# Nanobody mutants against a Paenibacillus lipoyl-binding domain

Target, a lipoyl-binding domain-containing protein: MFIKYEVISPFRGMVESVLSQESSYVYEGESLFVIRTAERLVHISAEYNGVVTGLHVQPGDEIMPGMILAHMGESMHTILMGSD

Starting nanobody: QVQLQESGGGLVQPGGSLRLSCAASGLTRSYYYTGWFRQAPGKEREFVAMIDRNGRTTDYADSVKGRFTISRDNGKNTVYLQMDSLKPEDTAVYYCAAGKNVYYDKEDVNDYASWGQGTQVTVSS

Folding the sequences together gives this model.
Amino acid sequence: MFIKYEVISPFRGMVESVLSQESSYVYEGESLFVIRTAERLVHISAEYNGVVTGLHVQPGDEIMPGMILAHMGESMHTILMGSD
Amino acid sequence: QVQLQESGGGLVQPGGSLRLSCAASGLTRSYYYTGWFRQAPGKEREFVAMIDRNGRTTDYADSVKGRFTISRDNGKNTVYLQMDSLKPEDTAVYYCAAGKNVYYDKEDVNDYASWGQGTQVTVSS
């Protein structure tokens, strides 16, 4: 059982690399995307363990702040342990 | 938080090899990526290589690509830099560093929160 969350870019820029595949499992701290901003390449890391349930961008796509790059499914045992 | 200690530096002839180690202790699970940087006399500290937390993403400076390999030992909290085909231009103090930012530039020293003390590598005939 999984909780979904969104990976959102806070940057304007262009997708340099997509470092994960749809349906793959990723671990907290792994790089998911590299974004080319004005003069920097910025990695975006997974904040939780989970499965990439959807990828919405590919290399070369232009992105704006707030744009959803991916959907993630996190394991329920990881998320629900923190609820009251 | 995390404490980093480099080892494995030394004197080597051109074309030789060295393996550097970066041993981490303390709050090692709080960091997302580890990098190697180097600083030659009179120069600024420059990026060499990085590896993310579980080893799936690695990257290298163009000047070392194909000659250096970064890796990690799962469960030992140690990151390695294998340096092959060494050149006099590789002479520097090598530092390992660890960062915890969700959004980071792998080449920006300011995105690394913890640093080792450095280990000297000298490539000379």
């Amino acid at each position: 059982m999984f909780i979904k969350y969104e990976v959102i870019s806070p940057f304007r820029g262009m997708v340099e690399s997509v470092l994960s595949q749809e349906s793959s499992y990723v671990y907290e701290g792994e790089s998911l995307f590299v974004i080319r901003t004005a003069e920097r390449l910025v990695h975006i890391s997974a904040e939780y363990n989970g499965v990439v349930t959807g990828l919405h961008v590919q290399p070369g796509d232009e992105i704006m702040p707030g744009m959803i790059l991916a959907h993630m499914g996190e394991s329920m045992h990881t998320i629900l342990m923190g609820s009251d | 938080q995390v404490q980093l200690q480099e080892s494995g530096g030394g004197l080597v002839q051109p074309g030789g090899s060295l393996r550097l180690s970066c041993a981490a202790s303390g709050l090692t699970r709080s960091y997302y990526y580890t990098g190697w940087f180097r600083q030659a006399p009179g120069k600024e500290r420059e990026f060499v290589a990085m590896i993310d937390r579980n080893g799936r993403t690695t990257d290298y400076a163009d000047s070392v690509k194909g000659r250096f390999t970064i890796s990690r030992d799962n469960g030992k909290n140690t990151v390695y830099l294998q340096m092959d085909s060494l050149k006099p231009e590789d002479t520097a103090v090598y530092y390992c560093a660890a960062g915890k930012n969700v959004y980071y530039d792998k080449e920006d020293v300011n995105d690394y929160a913890s640093w080792g003390q450095g280990t000297q590598v000298t490539v000379s005939s």

Both chains are numbered sequentially, without an antibody scheme. The nanobody's CDR3 pairs backbone to backbone with a target strand at H43 and S45, and its side chains reach target P10, F11, R40, I44 and E47. CDR1 and CDR2 meet the target's E28–S31 loop.

All structures and effects on binding here are computed, not measured. Each mutant is built on and compared with the template, the best design so far.

## 1. Y32E + Y103I

Y32 in CDR1 hydrogen-bonds to target E28, while Y103 in CDR3 packs against target P10, F11 and I44. The pair is predicted to destabilize the complex severely, and no reliable pose emerges. Possible causes are repulsion from E28 and the loss of both rings.

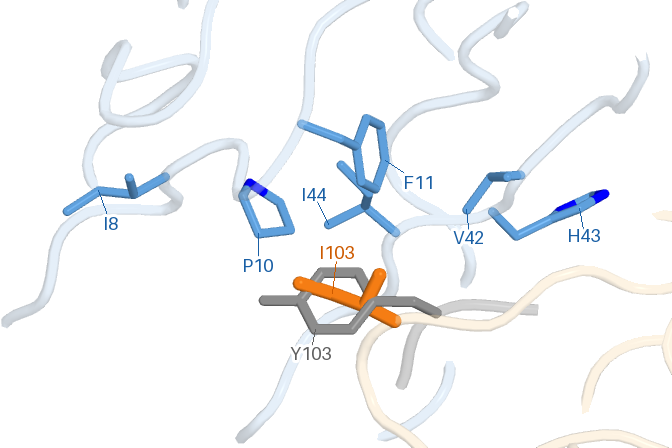
Y103I near P10, F11 and I44, with the old side chain gray, the new one orange and target residues blue. Dashes in these pictures mark polar contacts in a single prediction; some don't hold up in repeat predictions, and the text doesn't count them.

## 2. D52L + R56Y

In CDR2, D52 hydrogen-bonds to the target's S31 backbone and R56 forms a salt bridge with its E30. Replacing both is expected to hurt badly. The pose is uncertain, but leucine cannot make that hydrogen bond, nor tyrosine the salt bridge.

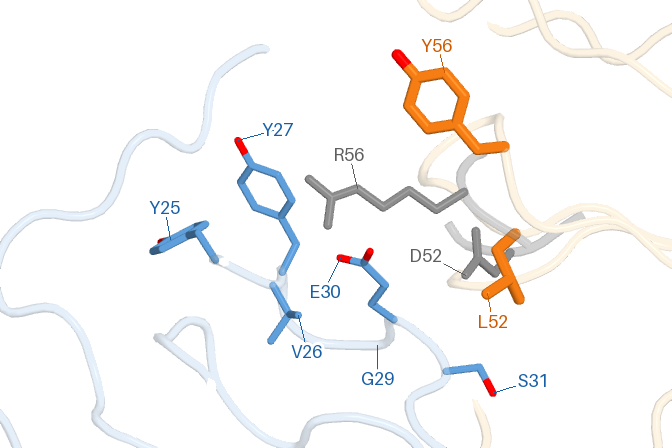
D52L and R56Y beside target G29, E30 and S31.

## 3. K106E

K106 in CDR3 only grazes target L41 and H43. Glutamate is predicted to stabilize the complex and joins the template. It hydrogen-bonds to H43, although nanobody Y104 loses its bond to target S31. An acid probably suits the H43 side chain and nearby R40 better than lysine does.

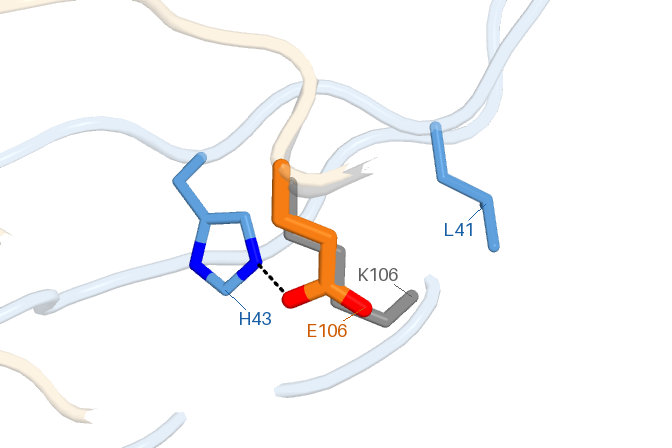
K106E with target L41 and H43.

## 4. T57R + Y104H

T57 in CDR2 rests on target L19 and S31, and Y104 in CDR3 pairs with the H43 backbone and packs on that residue. A large destabilization is predicted, with no dependable pose. Arginine may fit poorly by L19, or histidine may offer too little packing surface.

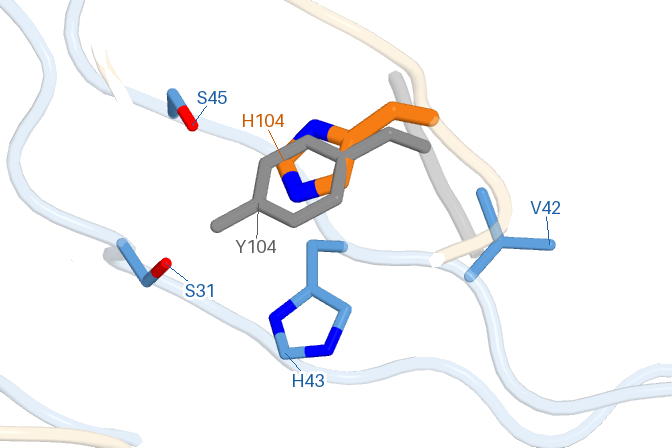
Y104H near target S31, H43 and S45.

## 5. V102Y + Y104W

V102 pairs with the target's S45 backbone and touches E47, while Y104 lies against H43. Together the mutations are expected to help, and both carry forward.

The backbone pairing survives. Y102 hydrogen-bonds to target E28 and covers G29, S45 and E47, W104 bonds to S45, and Y103 gains a bond to E47. The larger rings appear to outweigh lost CDR2 bonds to target E30 and S31, though their shares cannot be separated.

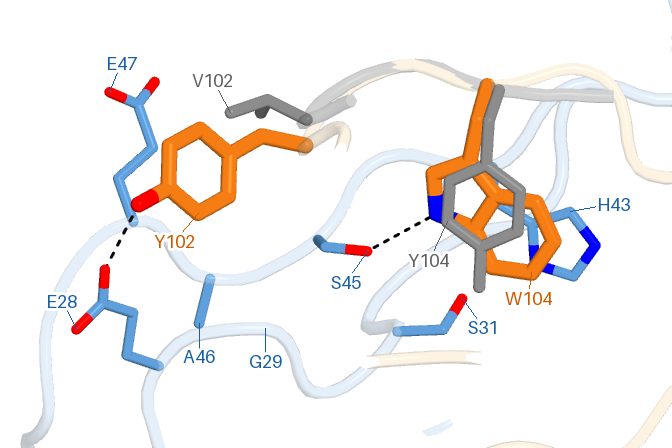
V102Y and Y104W among target E28, H43, S45 and E47.

## 6. Y32T + Y103V

Y32 bonds to target E28 and packs on G29. Y103 covers target P10, F11 and I44 and bonds to E47. This mutant is predicted to destabilize the complex. T32 keeps only G29 and V103 only P10, so the shorter side chains probably give up more than a few new contacts elsewhere restore.

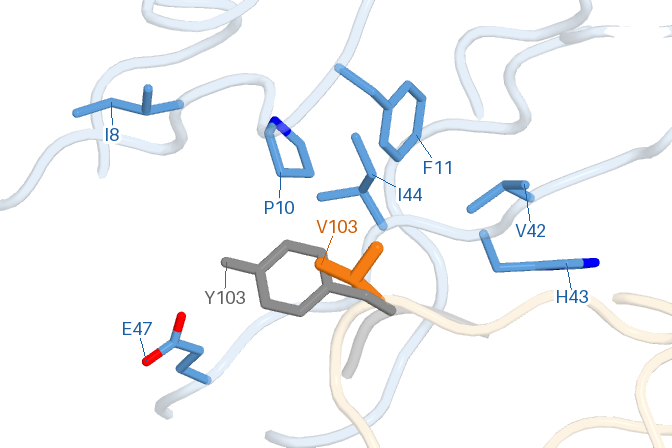
Y103V facing target P10, F11, I44 and E47.

## 7. R56N + D105Y

R56 forms a salt bridge with target E30, and D105 in CDR3 forms one with target R40. The change is expected to hurt considerably. N56 makes no lasting contact, Y105 packs along target R40, L41 and V42, and Y103 loses its E47 bond. Extra packing seems a poor trade for the charge pairs.

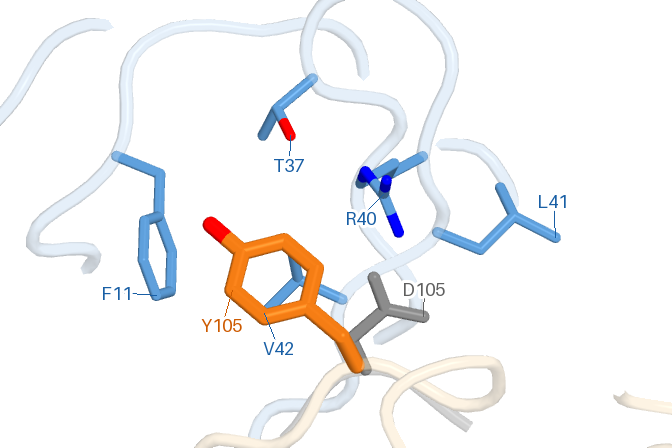
D105Y beside target R40, L41 and V42.

## 8. Y103L

Y103, which spans the target's P10/F11/I44 patch and bonds to E47, changes alone here. Leucine is predicted to destabilize the complex. It still covers the patch and adds V42, but cannot bond to E47. Hydrophobic contact alone apparently does not replace tyrosine's ring and hydroxyl.

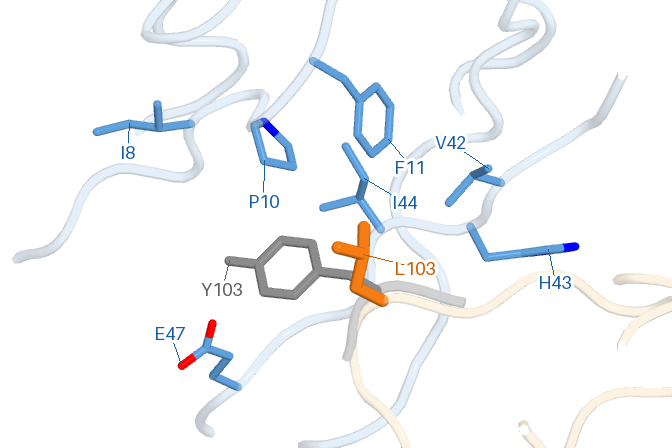
Y103L with target P10, F11, V42 and I44.

## 9. Y102V + E106Y

Y102 reaches across target E28, G29, S45 and E47, and E106 bonds to target H43. The prediction is strongly destabilizing, and the nanobody has no clear placement. Valine was tolerated earlier, so its shorter reach may be only part of the cause, alongside the lost acid at 106.

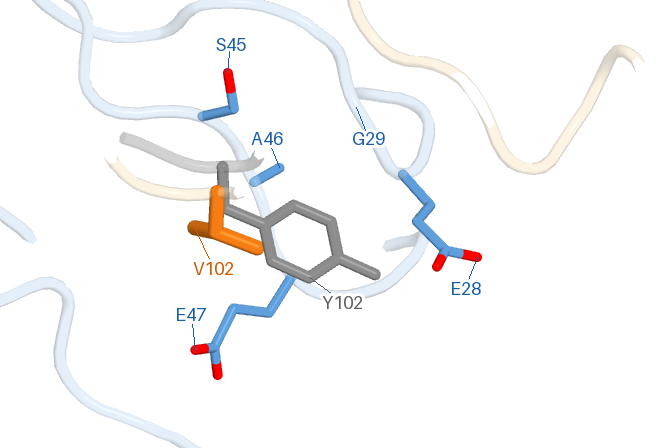
Y102V near target E28, S45 and E47.

## 10. W104H + D105V

W104 packs on target H43 and bonds to S45, while D105 pairs with R40. Swapping both is expected to hurt greatly and leaves the pose unresolved. A smaller ring and a missing charge could each weaken CDR3's hold on the strand.

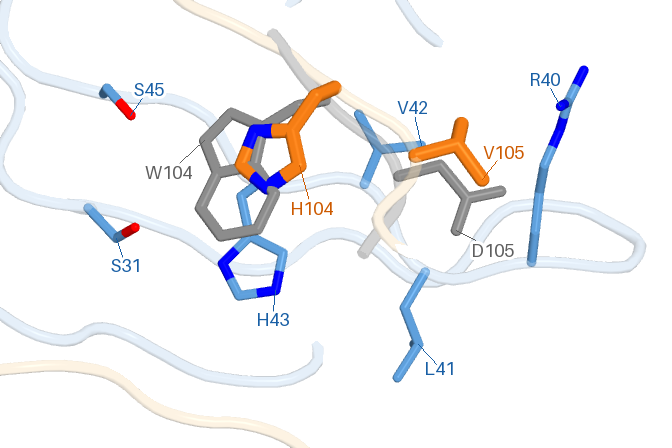
W104H and D105V along target R40, H43 and S45.

## 11. E107W

E107 in CDR3 has no persistent target contact in this template. Tryptophan is predicted to destabilize the complex. It makes no lasting contact either, so the contacts do not explain the result. Losing negative charge near target R40 is one possibility.

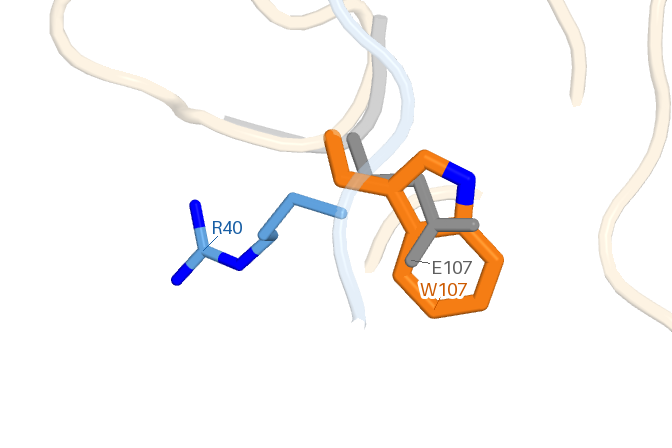
E107W with target R40.

## 12. M50S + Y103L

M50 in CDR2 brushes target H43, and Y103 contacts the hydrophobic patch and E47. The predicted destabilization is large. S50 falls out of contact, and L103 holds only target P10 and I44. Since Y103L alone costs less on the same template, M50 appears to matter, perhaps by supporting CDR3.

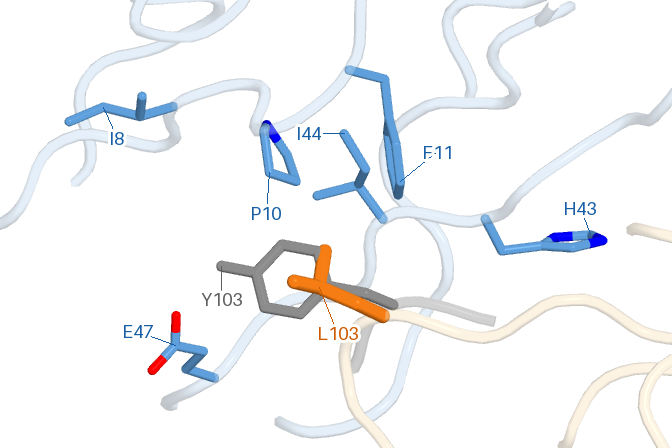
Y103L near target P10, F11 and I44.

## 13. R56L + D59Y

R56 pairs with target E30, while D59 in CDR2 makes only slight contact with target L41. These mutations are expected to hurt substantially, and no trustworthy pose is found. Loss of the salt bridge is a plausible cause, but D59Y may contribute.

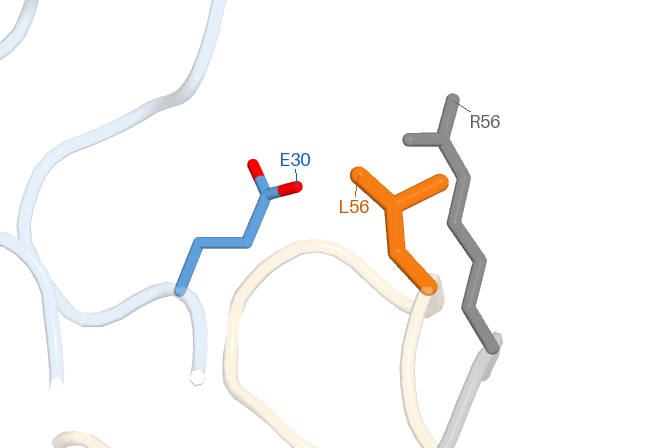
R56L with target E30.

## 14. Y103W + W104Y

Y103 bonds to target E47 beside the hydrophobic patch, and W104 bonds to S45 beside H43. Exchanging the rings is predicted to destabilize the complex sharply. W103 keeps P10 and I44 but loses F11 and E47, while Y104 keeps H43 but lacks the S45 bond. Ring shape and donor position seem to matter beyond aromatic character.

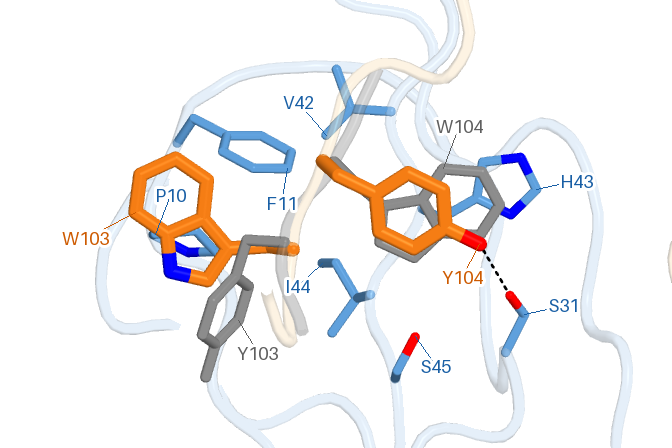
Y103W and W104Y against target P10, H43, I44 and S45.

## 15. Y102R + D108N

Y102 links the target's E28 loop to S45 and E47, and D108 in CDR3 skims target R40. The mutant is expected to hurt markedly. R102 forms a salt bridge with E47 but leaves E28 and G29, Y103 loses its E47 bond, and N108 has no stable contact. Arginine may compete with Y103, and the lost charge at 108 may add to the cost.

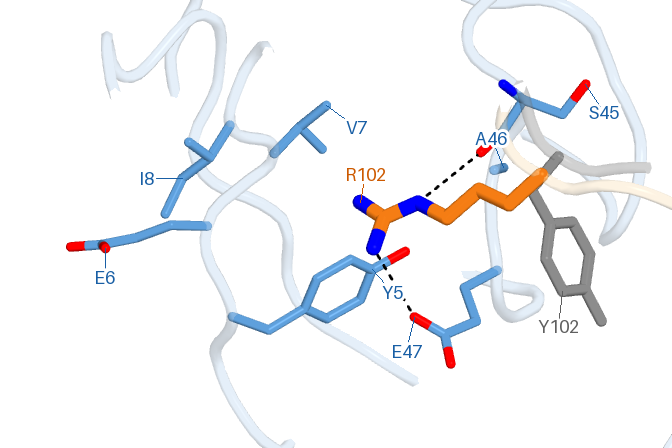
Y102R near target S45, A46 and E47.

## 16. Y103D

Y103 lies on target P10, F11 and I44 with a hydrogen bond to E47. Aspartate is predicted to destabilize the complex severely, leaving no credible pose. It would probably place a short, charged side chain on a nonpolar surface, near another acid.

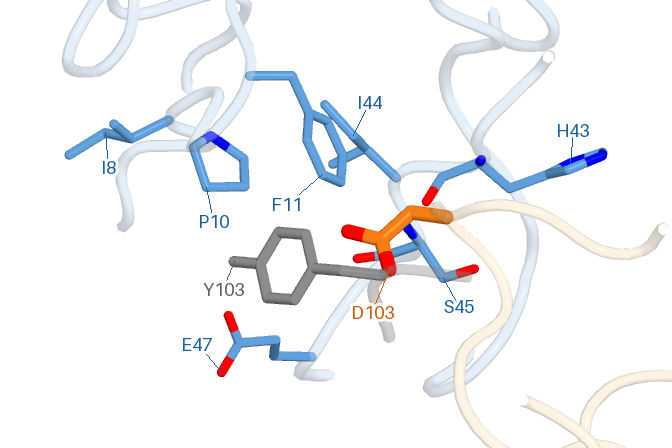
Y103D laid onto the template's pose, with target P10, F11, I44 and E47.

## 17. T57L + N101L

T57 now only grazes target L19 and H43, as N101 in CDR3 does S45. The two leucines are predicted to stabilize the complex and enter the template. L57 packs on L19 and H43, L101 stays marginal, and E106 gains packing and a backbone bond with target L41. Better nonpolar contact at 57 is a likely reason, though neither mutation is tested alone.

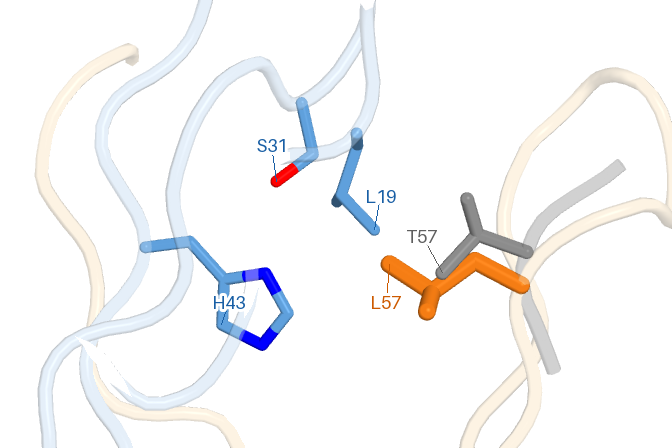
T57L with target L19, S31 and H43.

## 18. N54L + Y103R

N54 in CDR2 lightly touches target E30, while Y103 packs on the hydrophobic patch and bonds to E47. The pair is expected to hurt heavily, with the pose left in doubt. Arginine could pair with E47 but probably suits the patch poorly, and N54L's share is unknown.

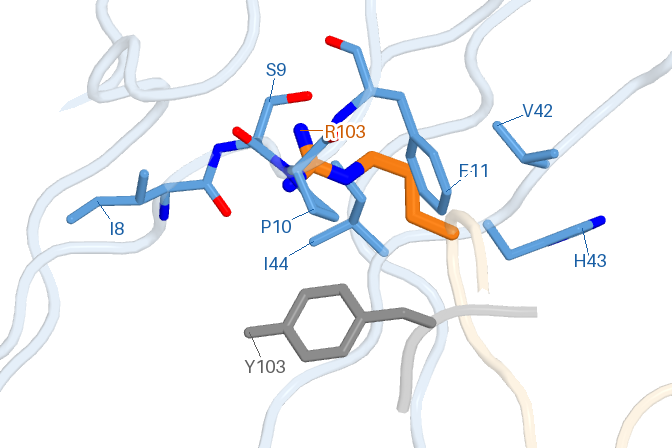
Y103R laid onto the template's pose, with target P10, F11 and I44.

## The final design and the target's preferences

The best design is mutant 17, carrying T57L + N101L + V102Y + Y104W + K106E. Its modelled interface is confident, and it is predicted to form a far more stable complex than the starting nanobody.

Final nanobody: QVQLQESGGGLVQPGGSLRLSCAASGLTRSYYYTGWFRQAPGKEREFVAMIDRNGRLTDYADSVKGRFTISRDNGKNTVYLQMDSLKPEDTAVYYCAAGKLYYWDEEDVNDYASWGQGTQVTVSS

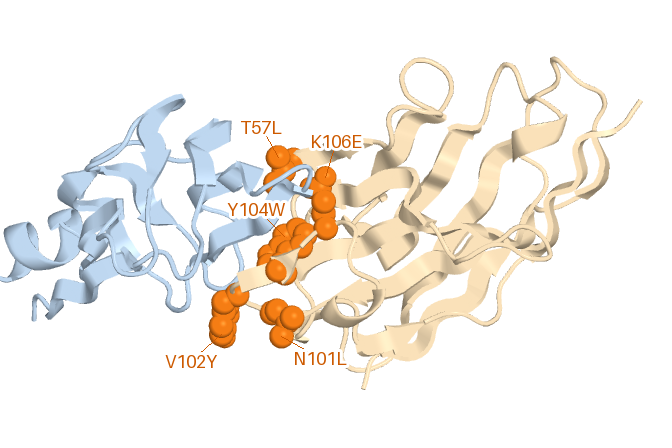
The final complex, with the target pale blue, the nanobody pale orange and the mutated side chains as orange spheres.

The predictions favor a CDR3 that pairs with the target backbone at L41, H43 and S45 and presents aromatics able to hydrogen-bond. Y102 reaches target E28, Y103 covers P10, F11 and I44 while bonding to E47, and W104 packs on H43 and bonds to S45.

Acids are favored next along the loop. E106 bonds to target H43, and both D105 and E107 form salt bridges with R40 in the final model. Outside CDR3, the predictions favor Y32 at target E28, R56 at E30, leucine at 57 against L19, and methionine over serine at 50.

They disfavor replacing Y103, especially with aspartate, and trading charged contacts for hydrophobic bulk. Shrinking the other aromatics also looks costly, although that evidence, like the case for R56 and D105, comes from paired mutations.